A nanobody against the UPF0225 protein HNO83_13795

The target was HNO83_13795, a UPF0225 family protein from Actinomycetes. The site approached by the binder consisted mainly of strands and their adjoining loops, which offered exposed backbone, hydrophobic side chains and several acidic groups. All structures and binding outcomes described here came from computation, and none was measured in an experiment.

The target sequence, which may be one domain of the protein: MTSRCPCLSGETYDACCGPLHRGEPAPTAERLMRSRFSAFALGDAGYLLRSWHPSTRPSALELDPGLTWYRLDIEHAERGGPFDRDGVVAFTAYYKGSERGSVHEVSRFVREGRDWFYLDALTAP

The starting nanobody (VHH): QLQLVESGGGLVQAGGSMRLSCAASRNDDFYWTGWHRQAPGKQRELVAKIELGLRIYADSVKGRFTISRDNTKNTVYLQMNSLKVEDTAVYYCAARVRGYDDDYWGQGTQVTVSS

Predicted starting complex, target first:
């Protein structure tokens, strides 16, 4: 039985974020954001680094193994479509560990060629 | 106003360990929190931070330093192992609060690693 995608799109993993994790380019900034959330949920630090723009990519990162990421709410997006060169996605991501919590971020994305990359976070309003 | 207070610095021999603590005066929702350092004659540089549940490290400290946060105590820790003379610097706790444009900085704590 194929598992639901962690990003909660309503699709299976193999029909949603899986192809992106295996190397297919994300068609939009929002799809990249969902794929990155799925990588957080699955513990795939390599994908997080590969999808990070080289100009802002950290040299090293670790996921916190004590956190379970269980919900993503995409709140809005500005630009980031198939013909755009940049985009912004606002979201809230929910986790639990020793206590429940959430992160709200407004993320910037840029497209180089046919590939979308995570650039950095804007200061949240 | 949010205040960040570092503690735990001092003198340590090369190869030794030290743990820095940063207490926050408020239980704010931090966008990121972490540690920077400034060695004499050098620019301030990121050492480690927690952002979006990621622990991010400078290349020079990966595998030796570990950042962690205790939300019940509003405290961020930097565990520094296998210290080198090159780690000598003033270490600053820093954070950005969600919804604010400005970074908050502590006063810094001196870490000196002797050979």
């Amino acid at each position: 039985m194929t598992s639901r995608c962690p990003c909660l799109s309503g699709e299976t993993y193999d029909a949603c974020c899986g192809p992106l994790h295996r190397g297919e380019p994300a068609p939009t900034a929002e799809r990249l954001m969902r794929s990155r959330f799925s990588a957080f949920a699955l513990g795939d630090a390599g994908y997080l680094l590969r999808s990070w723009h080289p100009s802002t990519r950290p040299s090293a990162l670790e996921l916190d193994p004590g956190l379970t990421w269980y919900r993503l709410d995409i709140e809005h997006a500005e630009r980031g479509g198939p013909f755009d060169r940049d985009g912004v996605v606002a979201f809230t991501a929910y986790y639990k560990g020793s206590e429940r919590g959430s992160v709200h971020e407004v993320s910037r994305f840029v497209r180089e060629g046919r590939d979308w990359f995570y650039l950095d976070a804007l200061t949240a309003p | 106003q949010l205040q960040l207070v570092e503690s735990g610095g001092g003198l340590v021999q090369a190869g030794g360990s030290m743990r820095l603590s940063c207490a926050a005066s408020r239980n704010d929702d931090f966008y990121w929190t972490g540690w920077h350092r400034q060695a004499p004659g050098k620019q301030r540089e990121l050492v480690a931070k927690i952002e979006l549940g990621l622990r991010i490290y400078a290349d020079s400290v990966k595998g030796r330093f570990t950042i962690s946060r205790d939300n019940t105590k509003n405290t961020v820790y930097l565990q520094m192992n296998s210290l080198k003379v090159e780690d000598t610097a003033v270490y600053y706790c820093a954070a950005r609060v969600r919804g604010y444009d400005d970074d908050y900085w502590g006063q810094g704590t001196q870490v000196t690693v002797s050979s």

Residues are numbered sequentially along each chain, without an antibody numbering scheme. In the starting model, the binder's CDR2 lay along a target strand, with Arg55 and Tyr57 making backbone hydrogen bonds to target Glu62 and Ala60. Tyr31 of CDR1 and Arg98 of CDR3 lay near target Glu105 and His104, respectively. Each round tested one swap in the binder against the reference, meaning the best design up to that point.

Round 1 made the swap Gly99Trp in CDR3, and computed binding went down. The glycine had only grazed target Thr123 and Ala124, and the tryptophan variant could not be placed reliably. The loop may have needed the small size or backbone freedom of glycine, which was kept.

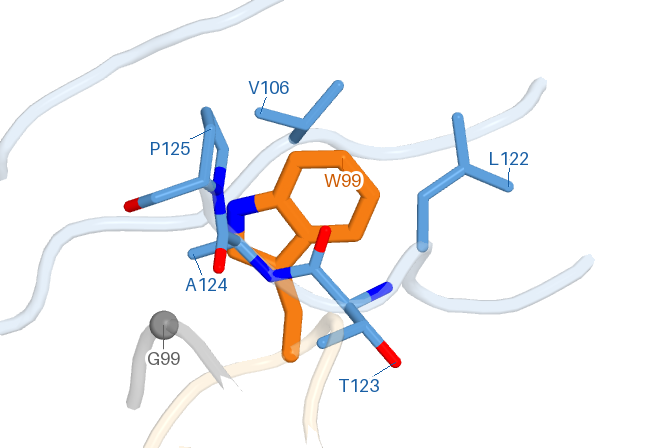
Gly99Trp laid onto the earlier pose near target Thr123 and Ala124, with the old side chain in gray, the new one in orange and target residues in blue. These views use one predicted model apiece and draw its polar contacts as dashes; the text goes by what most predictions agree on, which may be fewer bonds.

In round 2, Ile56Phe in CDR2 scored below the reference. Isoleucine had rested against target Pro58, whereas phenylalanine left the binding geometry uncertain. A broad, rigid ring may have fitted this spot less well than the branched aliphatic chain, and the swap was dropped.

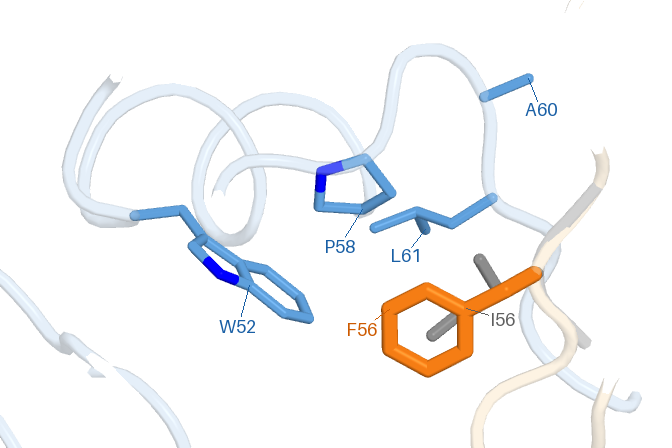
Ile56Phe laid onto the earlier pose, with target Trp52, Pro58, Ala60 and Leu61.

Round 3 introduced Tyr57Phe, also in CDR2, and the modelled interaction got stronger. Phenylalanine preserved the backbone pairing with target Ala60 and the packing against Glu62, and its backbone added a hydrogen bond to target Ser59. Binder Asp59 lost its own bond to that serine, while binder Tyr31 gained one to target Glu105. The hydroxyl thus appeared dispensable, and its removal may have let the strand settle differently. This variant became the reference.

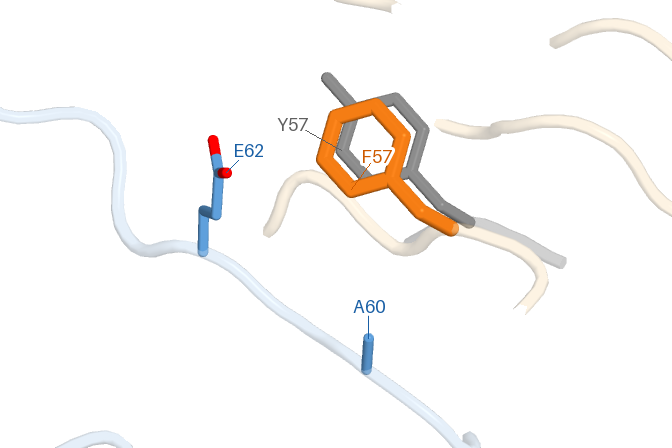
Tyr57Phe beside target Ala60 and Glu62.

Arg55Lys, the CDR2 swap of round 4, was inferior by the score. Arginine had paired its backbone with target Glu62 while lying against Asp64 and forming a salt bridge to it. Lysine kept the charge but gave no dependable pose, so charge alone seemed insufficient. Arginine stayed.

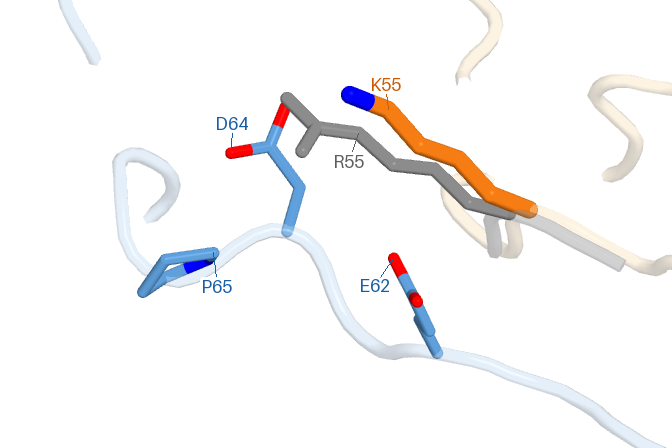
Arg55Lys with target Glu62, Asp64 and Pro65.

With Tyr31Met in CDR1, in round 5, computed binding went up. Tyrosine had touched target Glu105 and Ala121 and hydrogen-bonded to the glutamate, whereas methionine lay against Ala121 and Thr123. In CDR3, Gly99 gained a backbone hydrogen bond with target Thr123 and Arg98 regained packing against His104, although Leu52 in CDR2 lost touch with target Val103. The flexible, nonpolar chain may have let CDR3 approach the target's C-terminal segment. Met31 was carried forward.

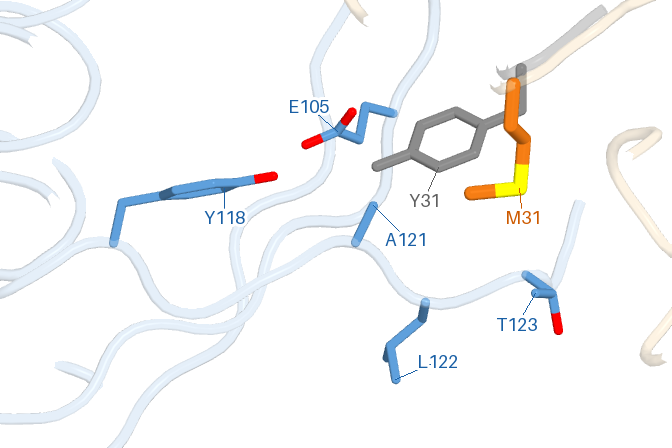
Tyr31Met among target Glu105, Tyr118, Ala121, Leu122 and Thr123.

Round 6 applied Arg55Lys to this new reference, and the variant scored below it. Here lysine reproduced the backbone bond to target Glu62 as well as the packing and salt bridge with Asp64. The contacts therefore did not explain the loss, and arginine was retained.

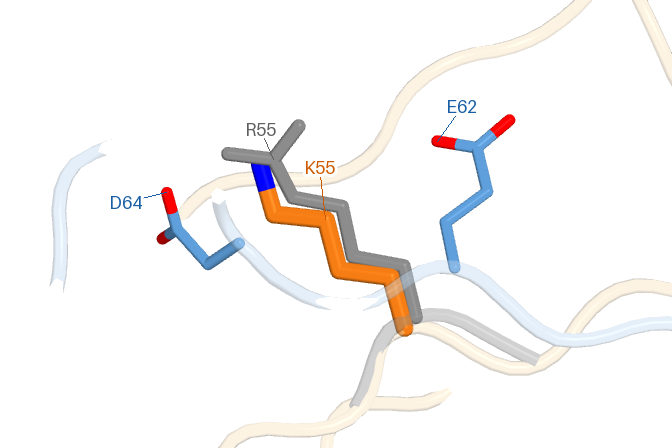
Arg55Lys next to target Glu62 and Asp64.

In round 7, Ile56Thr made the modelled interaction much weaker. The isoleucine contact with target Pro58 gave way to a complex with no well-defined arrangement. Threonine branches as isoleucine does but is smaller and polar, which suggested that branching could not stand in for hydrophobic surface. The swap was discarded.

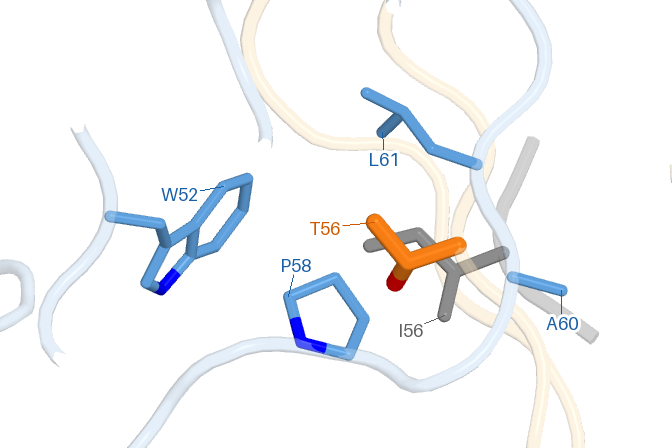
Ile56Thr with target Trp52, Pro58, Ala60 and Leu61.

Round 8 tested Leu54Val in CDR2, which scored far below the reference. Leucine had reached into a hydrophobic cluster of target Phe40, Leu48, Trp52, Leu61 and Leu63. The valine variant had no trustworthy placement, plausibly because the shorter chain could not reach as far. Leucine remained.

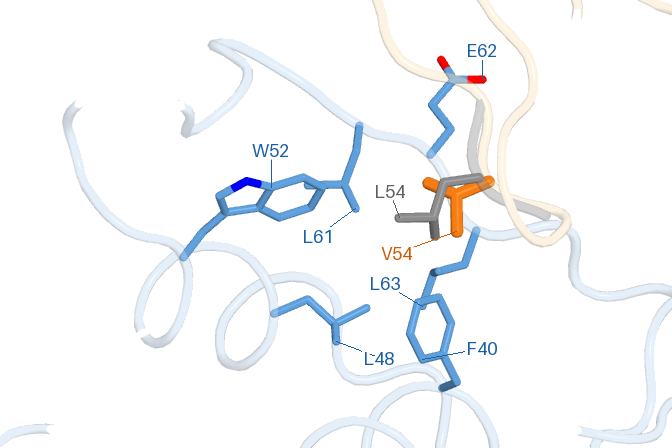
Leu54Val and target Phe40, Leu48, Trp52, Leu61 and Leu63.

Computed binding went down with Arg98Asn, the CDR3 swap of round 9. Like arginine, asparagine lay against target His104 and hydrogen-bonded to its backbone. Elsewhere, binder Gly99 and Asp101 lost their hydrogen bonds to target Thr123, Arg55 lost its packing against Asp64, and binder Glu51 came near the like charge of target Glu105. These changes apparently outweighed new contacts from binder Leu52 to target Val103 and from Gly53 to the Asp64 backbone. The reference stood.

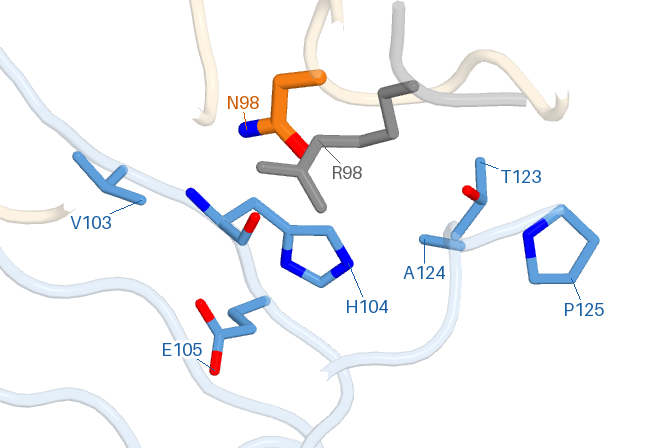
Arg98Asn near target Val103, His104, Glu105 and Thr123.

Round 10 brought Ile56Tyr, which was far inferior by the score. Where isoleucine had met target Pro58, tyrosine yielded no reliable model of the complex. As with phenylalanine, an aromatic ring was probably a poor match for the space, and it was not kept.

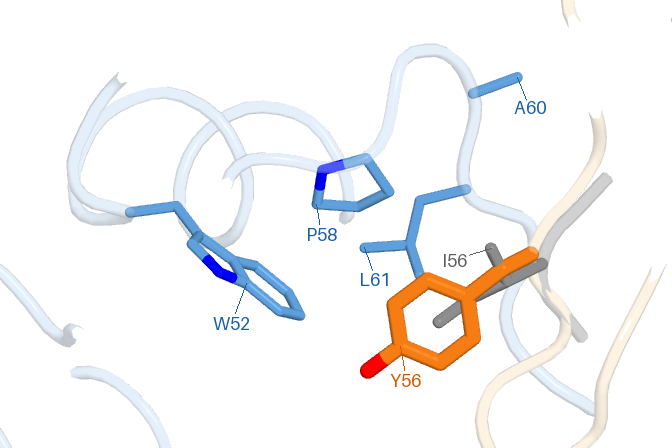
Ile56Tyr beside target Trp52, Pro58, Ala60 and Leu61.

In round 11, Arg98Glu reversed a charge, and the modelled interaction got weaker. Glutamate still touched target His104 but no longer bonded to its backbone. Binder Met31 lost target Ala121 and Gly99 lost its bond with Thr123, though Leu52 recovered Val103. A carboxylate cannot donate hydrogen bonds as arginine does, which may account for part of the loss. Arg98 stayed.

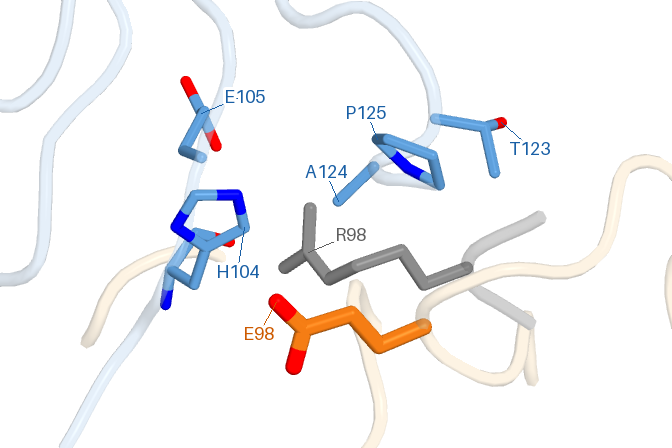
Arg98Glu with target His104, Glu105 and Thr123.

Ile56Val removed a single carbon in round 12, and computed binding fell steeply. The binder, previously seated with Ile56 against target Pro58, could no longer be positioned with confidence. Since valine is also nonpolar and branched, the full reach of isoleucine appeared to matter, and the reference was unchanged.

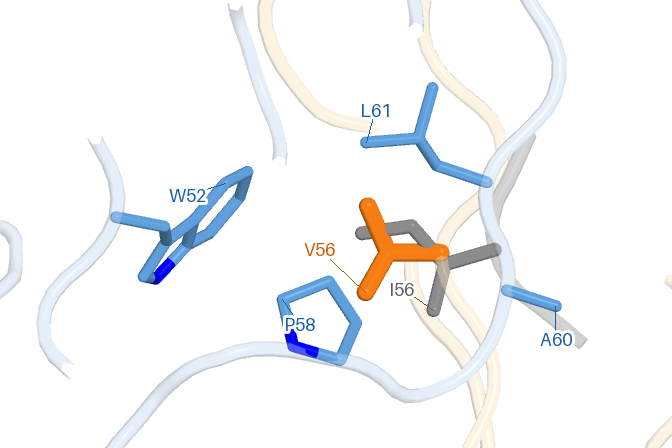
Ile56Val near target Trp52, Pro58, Ala60 and Leu61.

Round 13 tried Arg55Pro, and the variant scored far below the reference. Arginine had engaged the backbone of target Glu62 and the side chain of Asp64, while proline produced no credible pose. Proline lacks an amide hydrogen and restricts the backbone, so it probably disrupted the strand pairing. It was set aside.

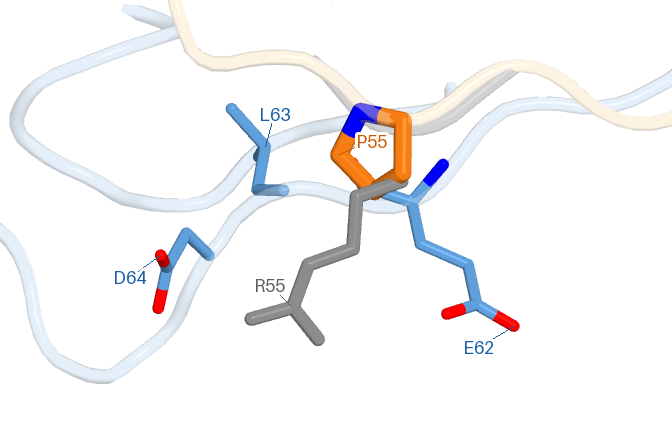
Arg55Pro laid onto the earlier pose, with target Glu62, Leu63 and Asp64.

In round 14, Leu52Val in CDR2 made the modelled interaction much stronger. Leucine had leaned on the charged target Glu105, whereas valine nestled against Trp69, Tyr95 and Val103, and neighbouring binder Gly53 gained a backbone hydrogen bond with target Asp64. In exchange, binder Leu54 lost target Trp52 and Leu63, and Arg55 moved off Asp64. The compact side chain seemed to let the loop reseat against an aromatic patch better suited to a nonpolar group. This design became the reference.

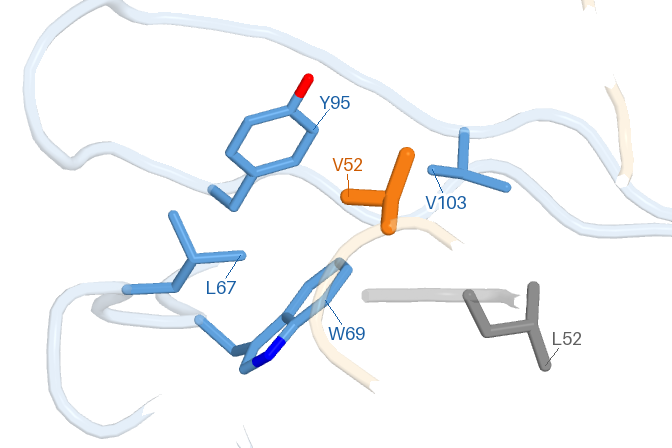
Leu52Val, with the old binder laid onto the new pose, among target Leu67, Trp69, Tyr95 and Val103.

Round 15 returned to Arg55Lys, and computed binding was essentially unchanged. Both residues made only the backbone pairing with target Glu62. With the Asp64 salt bridge absent from this pose, the identity of the side chain presumably mattered less than in rounds 4 and 6. The reference kept arginine.

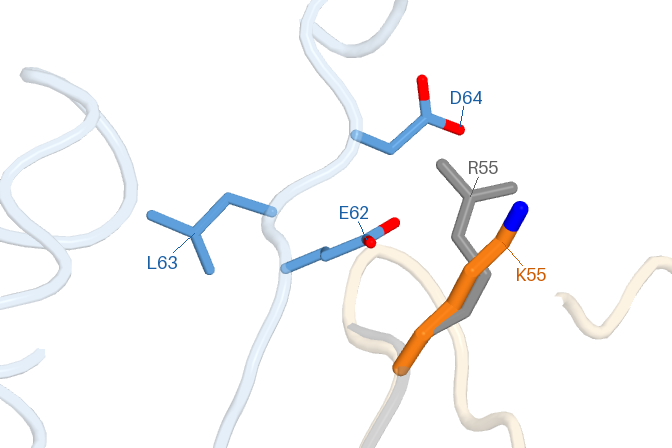
Arg55Lys alongside target Glu62, Leu63 and Asp64.

Met31Phe, in round 16, was inferior by the score. The contacts of this CDR1 residue shifted from target Ala121 and Thr123 to Thr123 and Ala124, and CDR3 lost both the packing of Arg96 and the backbone bond of Gly99 with Thr123. Like the original tyrosine, a ring here may have hindered the approach of CDR3. Methionine was retained.

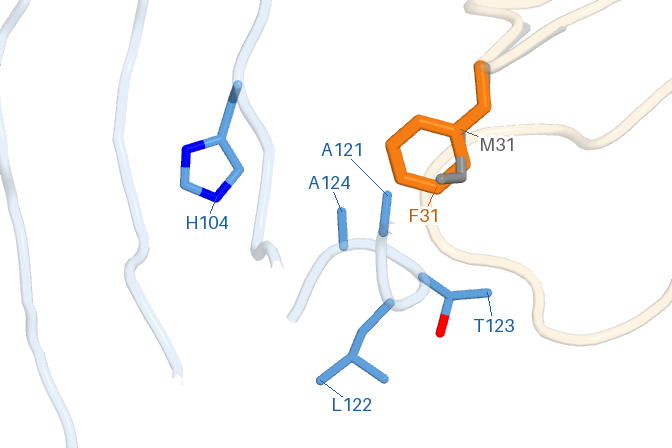
Met31Phe with target His104, Ala121, Leu122, Thr123 and Ala124.

In round 17, Arg55His scored about level with the reference. Histidine maintained the backbone bond with target Glu62, and binder Leu54 regained contact with target Trp52. This supported the view that position 55 now worked mainly through its backbone. The swap was not adopted.

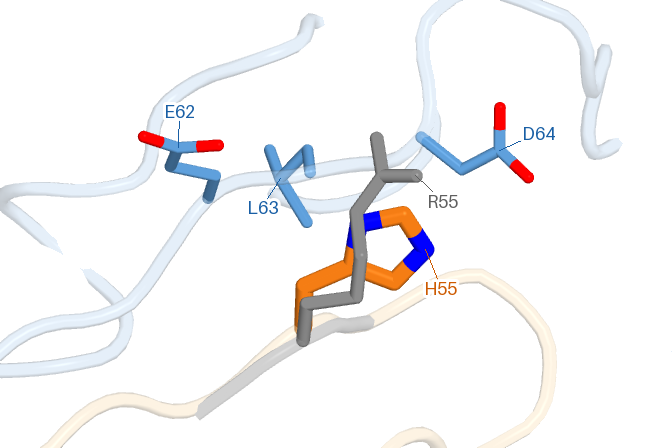
Arg55His beside target Glu62, Leu63 and Asp64.

Round 18 made the swap Arg98Gln, and computed binding went down. Glutamine preserved the hydrogen bond to the backbone of target His104, but binder Met31 lost target Ala121 and Thr123, and Gly99 lost its backbone bond with Thr123. That bond had disappeared with asparagine and glutamate too, suggesting that arginine helped hold the surrounding loop in place. It was kept.

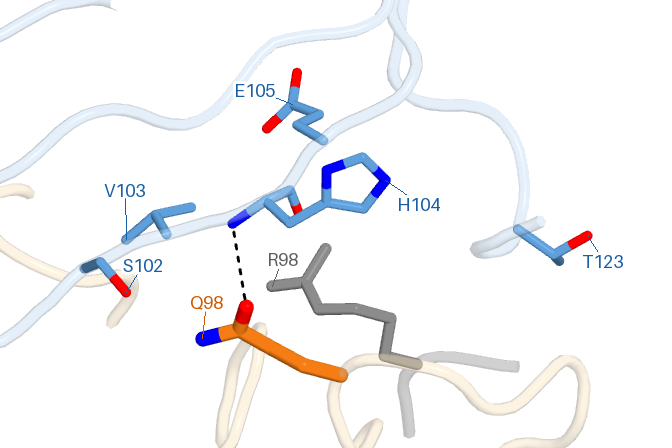
Arg98Gln near target Ser102, Val103, His104, Glu105 and Thr123.

With Leu54Glu in round 19, the modelled interaction got weaker. Glutamate touched target Phe40 and Leu61 as leucine had, and binder Glu51 drew close to the like-charged target Glu105. Glutamate may have offered the reach that valine lacked, at the cost of placing a charge against hydrophobic residues. Leucine stayed.

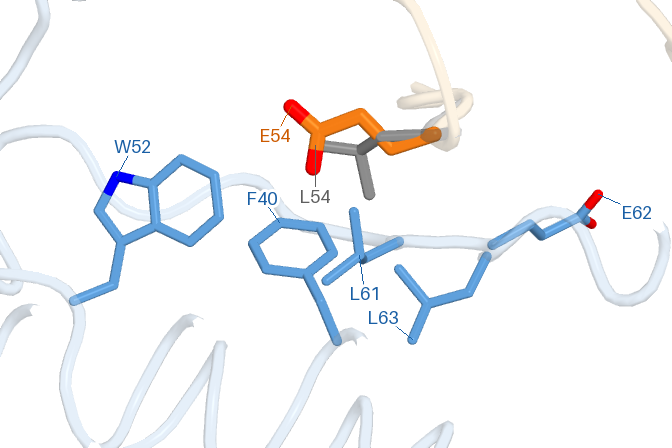
Leu54Glu with target Phe40, Trp52, Leu61 and Leu63.

The best design overall was the one from round 14, which combined Tyr31Met, Leu52Val and Tyr57Phe. It scored far above the starting nanobody, although its interface was predicted with only moderate confidence.

Its sequence: QLQLVESGGGLVQAGGSMRLSCAASRNDDFMWTGWHRQAPGKQRELVAKIEVGLRIFADSVKGRFTISRDNTKNTVYLQMNSLKVEDTAVYYCAARVRGYDDDYWGQGTQVTVSS

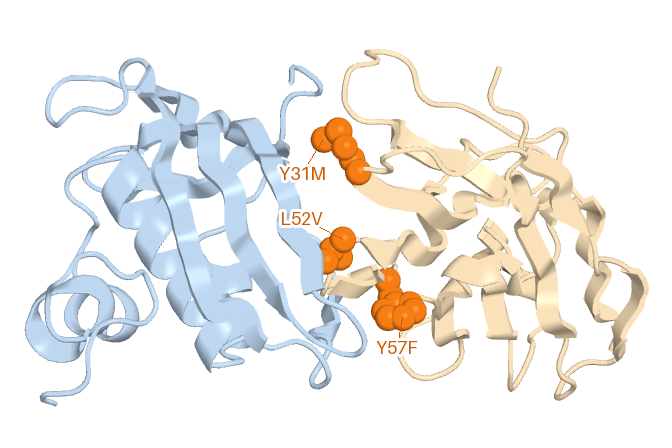
The whole final complex, with the target in pale blue, the binder in pale orange and the changed side chains Met31, Val52 and Phe57 as orange spheres.

For this target, the predictions favored a CDR2 that paired its backbone with the target's, through Gly53 to Asp64, Arg55 to Glu62 and Phe57 to Ala60, and carried closely sized nonpolar side chains. They preferred compact valine at binder position 52 against target Trp69, Tyr95 and Val103, leucine at 54 against Phe40 and Leu61, isoleucine at 56 against Pro58, and phenylalanine over tyrosine at 57. Position 55 accepted lysine or histidine in the Val52 background, though neither improved on arginine.

The other part of the predicted interface centred on target His104 and Thr123. It favored flexible methionine at binder position 31, arginine at 98 and glycine at 99, with Arg96, Tyr100 and Asp101 also meeting Thr123. The changes to avoid, by these predictions, were aromatic rings at 31, 56 or 99, shorter chains at 54 or 56, acidic residues at 54 or 98, neutral amides at 98, and proline at 55 in the paired strand.